A binder to this pentapeptide repeat-containing protein faced a mixed chemical problem: the site was a spread of loops in which acidic side chains lay among glycines, basic residues and exposed hydrophobic groups. Covering such a surface means paying for the water stripped from its polar atoms.

Target sequence: MRPHTAFRLCLYSSQKLQGANLVGALLFEVDLSEADLTGVDLTEAHLEKASLQGATLKGASFDSAELLQTNLSGADLTRADLSFTRLKEAIIFDTKFQDACYNRLTKFSQGFDPVSAGMRWIDID

Starting nanobody (VHH): QVQLVESGGGLVQPGGSLRLSCAASGSIGRVLSRGWYRQAPGKQRELVAHIHGLGSTYYADSVKGRFTISRDNAKNTVYLQMNSLKPEDTAVYYCNEQSKKRLGGGYGGFEFYNSWGQGTQVTVSS

Every structure and binding outcome described here was computed, not measured. Numbering is sequential along each chain rather than following an antibody scheme, and "the parent" means the best design at that point.

## Trial 1: Gly108 to Asn

Gly108, in the nanobody's CDR3, only grazed target Arg79. Mutating it to Asn left predicted affinity essentially unchanged, and the starting design remained the parent. Asn108 was just as peripheral, and new packing of binder Tyr107 against target Gly19 and Gly39 brought no evident benefit.

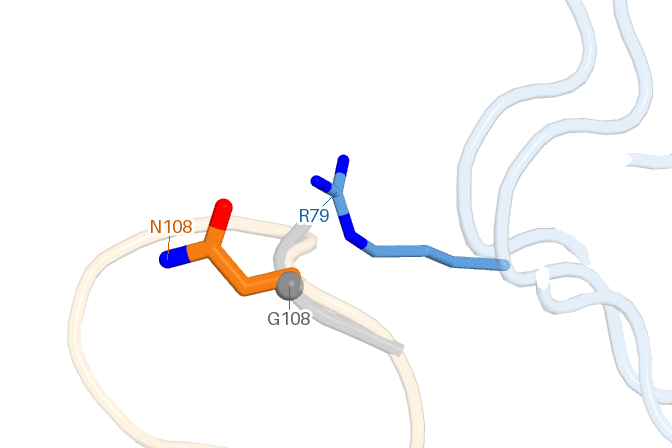
Gly108 to Asn beside target Arg79, with the old residue gray, the new one orange and target residues blue. Only one of the repeated predictions is pictured each time, with dashes for its possible hydrogen bonds; only those that persist from model to model count as bonds in the text.

## Trial 2: Arg30 to Ser, Gln98 to Ile

Arg30 in CDR1 formed a salt bridge with target Asp41, and Gln98 in CDR3 hydrogen-bonded to the backbone of target Ile122. Replacing both decreased predicted affinity, so the pair was dropped. The variant could not be placed reliably on the target. Losing two polar links was a plausible cause, though their shares could not be separated.

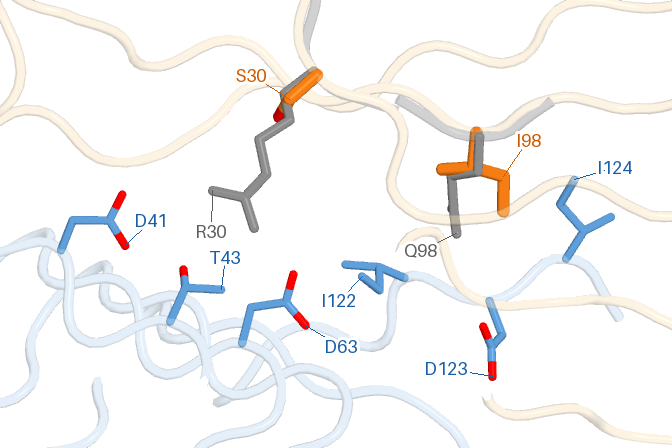
Arg30 to Ser and Gln98 to Ile, with target residues including Asp41 and Ile122.

## Trial 3: Leu32 to Lys

Leu32 in CDR1 rested against target Phe84. Lysine here was predicted to stabilize the complex and was carried forward.

Lys32 still touched Phe84, reached target Ile124, formed salt bridges with Asp63 and Asp81, and hydrogen-bonded to Ser83. Its hydrocarbon stem probably stood in for leucine while its amine satisfied the acidic cluster. That apparently outweighed losses elsewhere, including the hydrogen bond from binder Gln98.

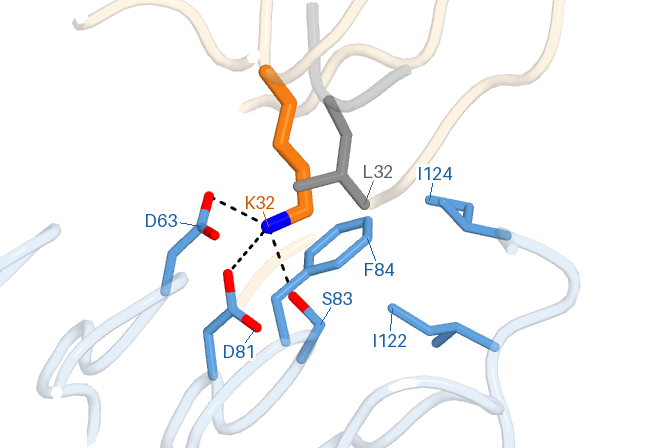
Leu32 to Lys among target Asp63, Asp81, Ser83 and Phe84.

## Trial 4: Arg30 to Lys, Gly106 to Leu, Tyr107 to His

In this parent, neither Arg30 nor CDR3 Gly106 held a steady contact. Tyr107 lay against target Thr38 and Gly39, and its backbone bonded to Arg79. Predicted affinity increased with the three mutations, making this the new parent.

Lys30 paired with target Asp41, Leu106 covered Gln18, Gly19 and Gly39, and His107 made only glancing contacts. Glycines leave backbone exposed for a side chain like leucine to lie on, so both that packing and the salt bridge may have contributed.

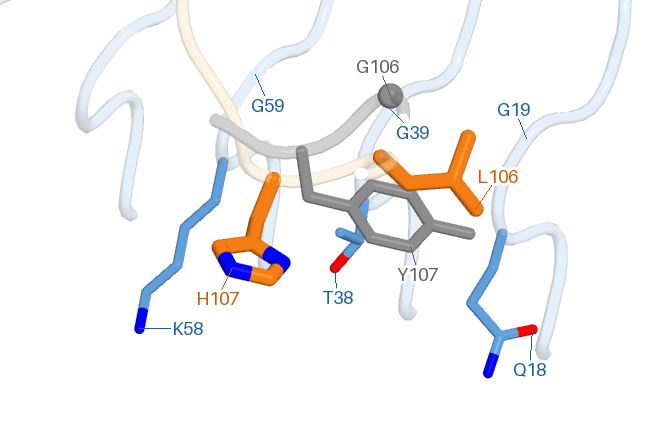
Gly106 to Leu and Tyr107 to His near target Gln18, Gly19, Thr38 and Gly39.

## Trial 5: Lys30 to Asn, His50 to Asn, Leu106 to Thr

Lys30 bridged to target Asp41, Leu106 covered the glycine patch, and CDR2 His50 touched target Phe84 and bonded to the Asp125 backbone. The combination was predicted to destabilize the complex and was not kept. Asn30 had no lasting partner, while Asn50 and Thr106 merely brushed the surface, suggesting that the shorter side chains lacked reach.

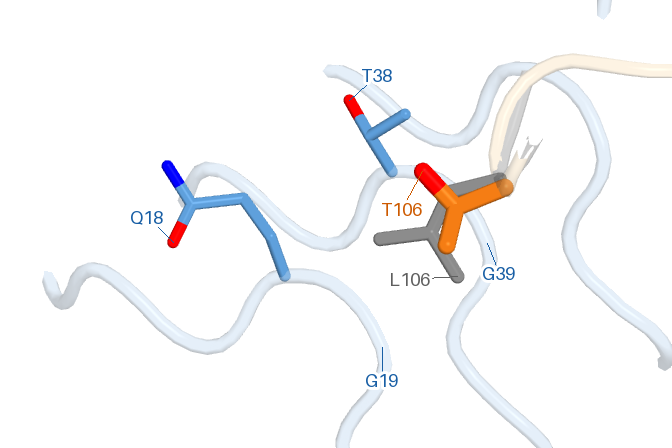
Leu106 to Thr beside target Gln18, Gly19, Thr38 and Gly39.

## Trial 6: His52 to Phe, Asn114 to His

His52 in CDR2 hydrogen-bonded to target Ser64 and touched Phe84, while Asn114 in CDR3 bonded to the backbone of target Asp123. Together the mutations increased predicted affinity, and both entered the parent.

Phe52 stayed against Phe84, and His114 settled on target Ile124. Both hydrogen bonds disappeared, as did packing between binder Tyr37 and target Asp125. Exposed hydrogen bonds compete with water, so covering hydrophobic groups may have been worth more, although neither mutation was tested alone.

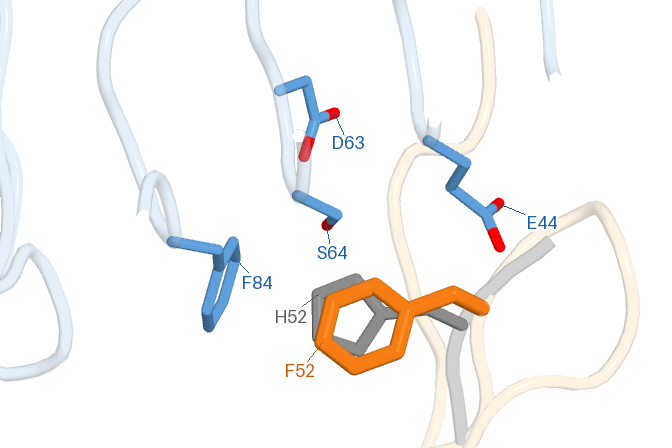
His52 to Phe with target Glu44, Asp63, Ser64 and Phe84.

## Trial 7: Tyr58 to Gly, Phe112 to Met

Tyr58 in CDR2 leaned on target Leu105, and Phe112 in CDR3 sat against target Asp81, Cys101 and Ile122. Predicted affinity decreased sharply, and the parent stood. No trustworthy binding geometry emerged, but removing two aromatic rings probably cost substantial packing.

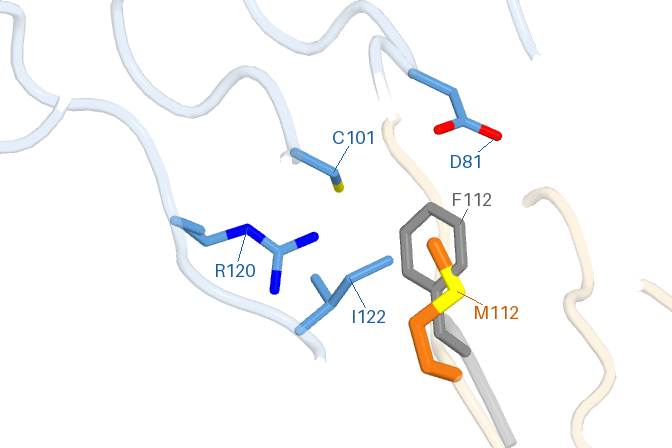
Phe112 to Met with target Asp81, Cys101, Arg120 and Ile122.

## Trial 8: Phe52 to Pro, Tyr58 to Gln

These two CDR2 rings contacted target Phe84 and Leu105, respectively. Their replacement was predicted to destabilize the complex greatly and was discarded. Pro52 touched target Glu44 instead, and Gln58 moved to Phe84. The new contacts seemed poor substitutes for aromatic packing, and proline may also have strained the loop.

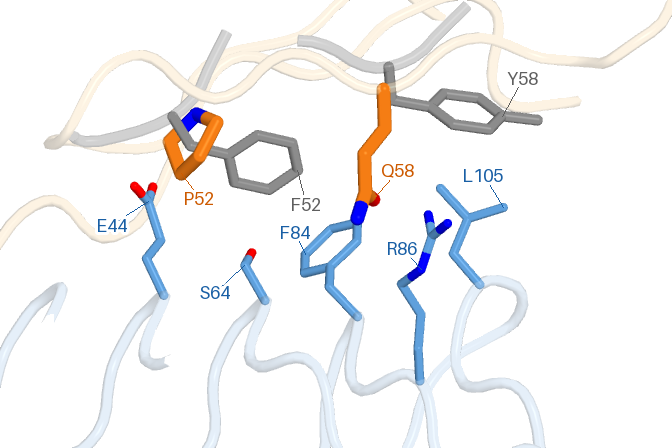
Phe52 to Pro and Tyr58 to Gln near target Glu44, Phe84 and Leu105.

## Trial 9: Lys32 to Leu, Leu106 to Gly

Lys32 engaged target Asp63, Asp81 and Ser83, while Leu106 covered the glycine patch. Returning both to their starting identities caused a large decrease in predicted affinity, so the parent was retained. The variant had no dependable pose. Trial 3 suggested that losing the lysine explained at least part of the drop.

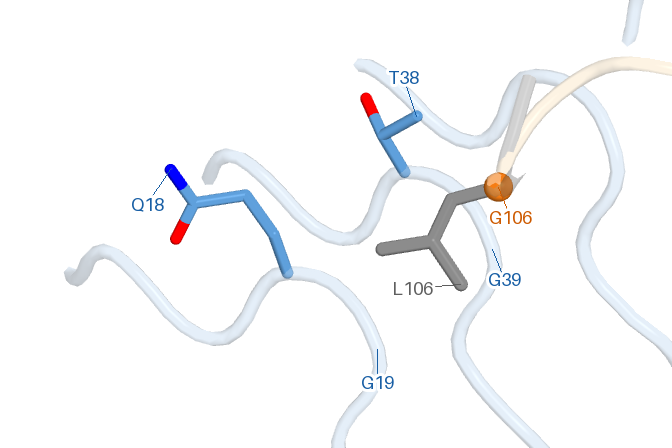
Leu106 to Gly with target Gln18, Gly19, Thr38 and Gly39.

## Trial 10: Gly108 to Asn

Gly108 now lightly brushed target Gly59 and Arg79. In this background, Asn again made no appreciable difference to predicted affinity and was not adopted. It only skimmed Arg79, consistent with a position at the edge of the interface.

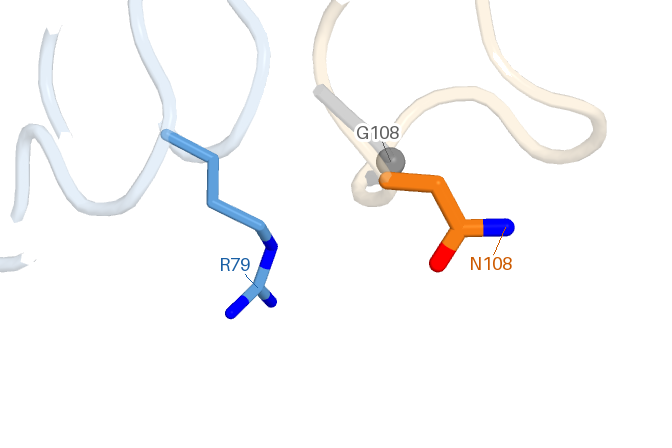
Gly108 to Asn next to target Arg79.

## Trial 11: Leu54 to Tyr, Leu106 to Val, Phe112 to Tyr

Leu54 in CDR2 touched target Val23 and Glu44, also bonding to Glu44 through its backbone. Leu106 lay on the glycine patch, and Phe112 on target Asp81, Cys101 and Ile122. Strong destabilization was predicted, and the set was dropped.

Tyr54 reached target Asp63 and Ser64 but lost Val23 and the backbone bond. Val106 scarcely met the surface, while Tyr112 hydrogen-bonded to Asp81. The added bond apparently could not offset a poorer fit.

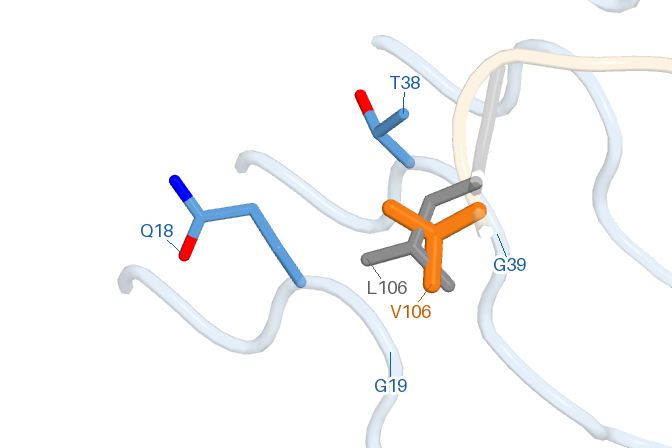
Leu106 to Val near target Gln18, Gly19, Thr38 and Gly39.

## Trial 12: Phe52 to Ser, Leu106 to Thr, His107 to Asn

Phe52 contacted target Phe84, Leu106 covered the glycine patch, and the His107 backbone bonded to target Arg79. With three small polar replacements, predicted affinity decreased, leaving the parent in place.

Ser52 bonded to target Glu44, Thr106 touched Thr38 and Gly39, and Asn107 kept the Arg79 bond while touching Thr38 and Lys58. However, binder Lys30 and Lys32 lost their salt bridges, so the cost may have arisen partly away from the mutations.

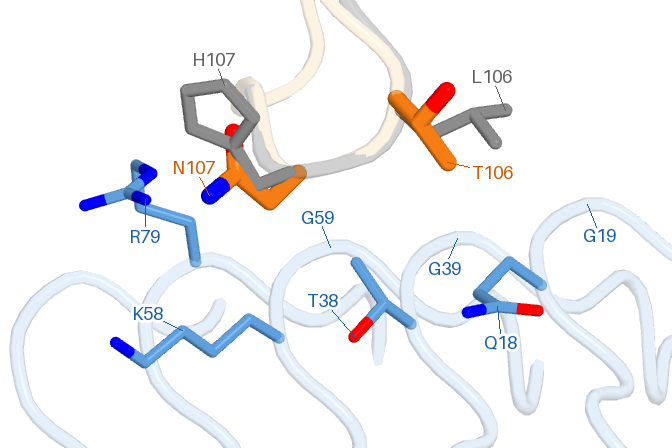
Leu106 to Thr and His107 to Asn near target Thr38, Gly39, Lys58 and Arg79.

## Trial 13: Lys32 to Tyr, Phe52 to His, Gly108 to Glu

Lys32 paired with target Asp63 and Asp81, Phe52 touched Phe84, and Gly108 grazed Gly59 and Arg79. These mutations were predicted to destabilize the complex and were not retained.

Tyr32 packed against the target and hydrogen-bonded to Asp81 and Ser83, but a neutral phenol cannot balance their acidic neighborhood, which may have mattered. His52 kept the Phe84 contact, Glu108 stayed peripheral, and binder His114 left target Ile124.

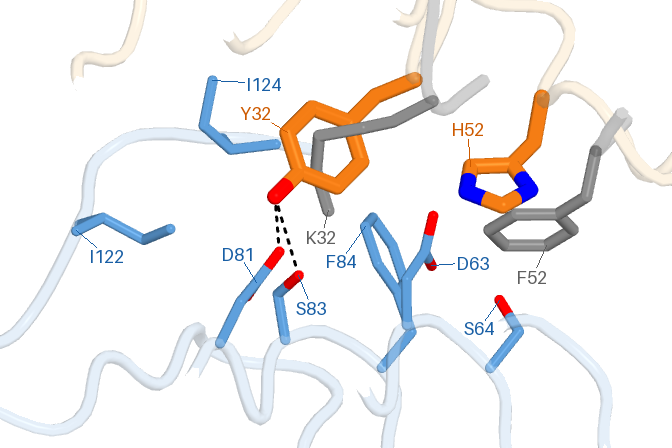
Lys32 to Tyr and Phe52 to His among target Asp63, Asp81, Ser83 and Phe84.

## Trial 14: Phe52 to Tyr, Phe112 to Asp

Phe52 rested on target Phe84, and Phe112 on Asp81, Cys101 and Ile122. A steep decrease in predicted affinity ruled out this pair. Tyr52 shifted to target Asp125, Asp112 lay against Ile122 and Ile124, and binder Lys32 lost its links to Asp81 and Ser83. A carboxylate between hydrophobic and acidic groups was probably unfavorable, though Tyr52 could also have contributed.

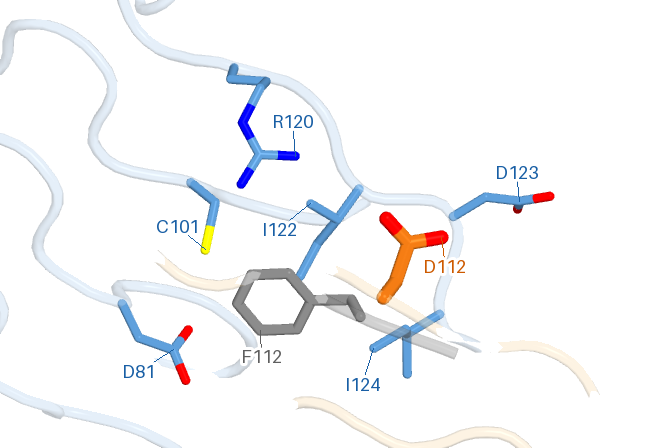
Phe112 to Asp with target Asp81, Cys101, Ile122 and Ile124.

## Trial 15: Leu54 to Arg, Arg102 to Gly

Leu54 contacted target Val23 and Glu44, and CDR3 Arg102 bonded to the backbone of target Gly59. The complex was predicted to be far less stable, and the parent was kept. Without a reliable pose, lost leucine packing and the missing arginine bond remained only possible explanations.

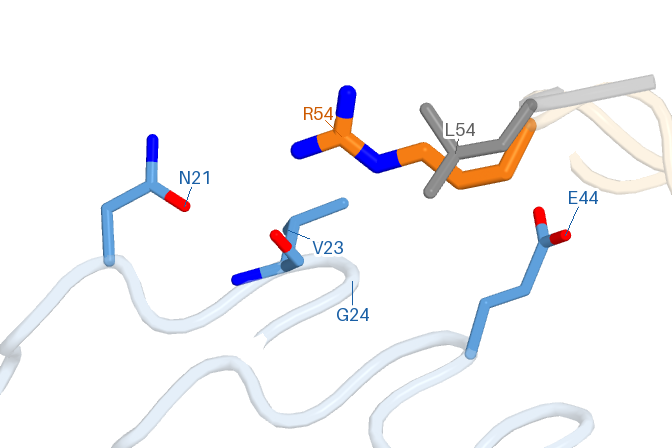
Leu54 to Arg, overlaid on the parent's pose, near target Asn21, Val23, Gly24 and Glu44.

## Trial 16: Gly109 to Ala

Gly109 in CDR3 made only faint contact with target Arg79. Adding one methyl group greatly decreased predicted affinity, so glycine stayed. Ala109 was equally peripheral, and binder Hi­s107 gained a contact with target Thr38, so the contacts did not explain the result. The loop may have needed a backbone shape that favors glycine.

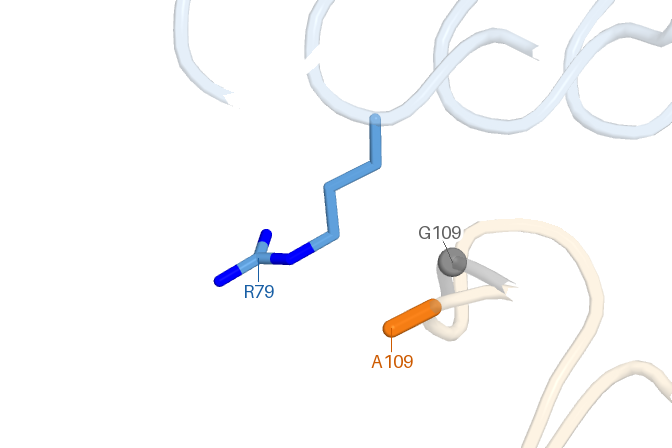
Gly109 to Ala beside target Arg79.

## What the predictions favored

The best design came from trial 6 and carried Lys30, Lys32, Phe52, Leu106, His107 and His114. Its predicted affinity was far higher than that of the starting nanobody, with moderate confidence in the modelled interface.

Final sequence: QVQLVESGGGLVQPGGSLRLSCAASGSIGKVKSRGWYRQAPGKQRELVAHIFGLGSTYYADSVKGRFTISRDNAKNTVYLQMNSLKPEDTAVYYCNEQSKKRLGGLHGGFEFYHSWGQGTQVTVSS

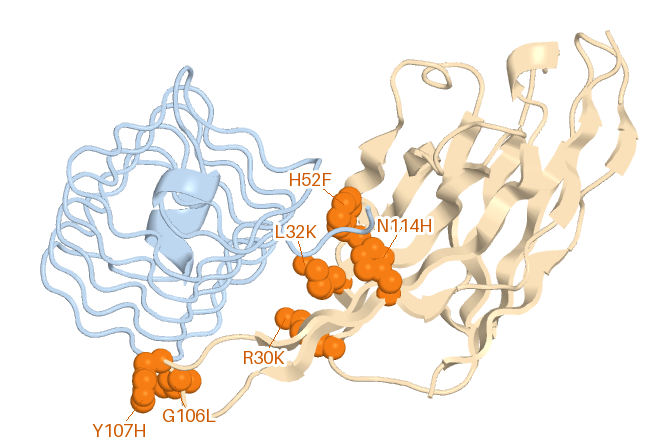
The final complex, with the target pale blue, the binder pale orange and side chains that differ from the start as orange spheres.

The predictions favored positive charge placed precisely against the target's aspartates. Binder Lys32, between Asp63 and Asp81, was the only gain isolated by a single mutation. Alongside it, Lys30 met target Asp41 and the unmutated Lys100 met Asp81.

Around those charges, the favored design used hydrophobic or aromatic packing: binder Phe52 on target Phe84, Tyr58 on Leu105, Phe112 on Cys101 and Ile122, His114 on Ile124, Leu54 on Val23, and Leu106 across Gln18, Gly19 and Gly39. Because these positions were changed in groups, their individual importance remained an inference.

The predictions argued against neutralizing Lys32, shortening Leu106, trading the rings at 52, 58 and 112 for small or polar side chains, or replacing Gly109. Position 108 tolerated Asn without benefit, and new hydrogen bonds did not rescue variants that gave up established packing or salt bridges.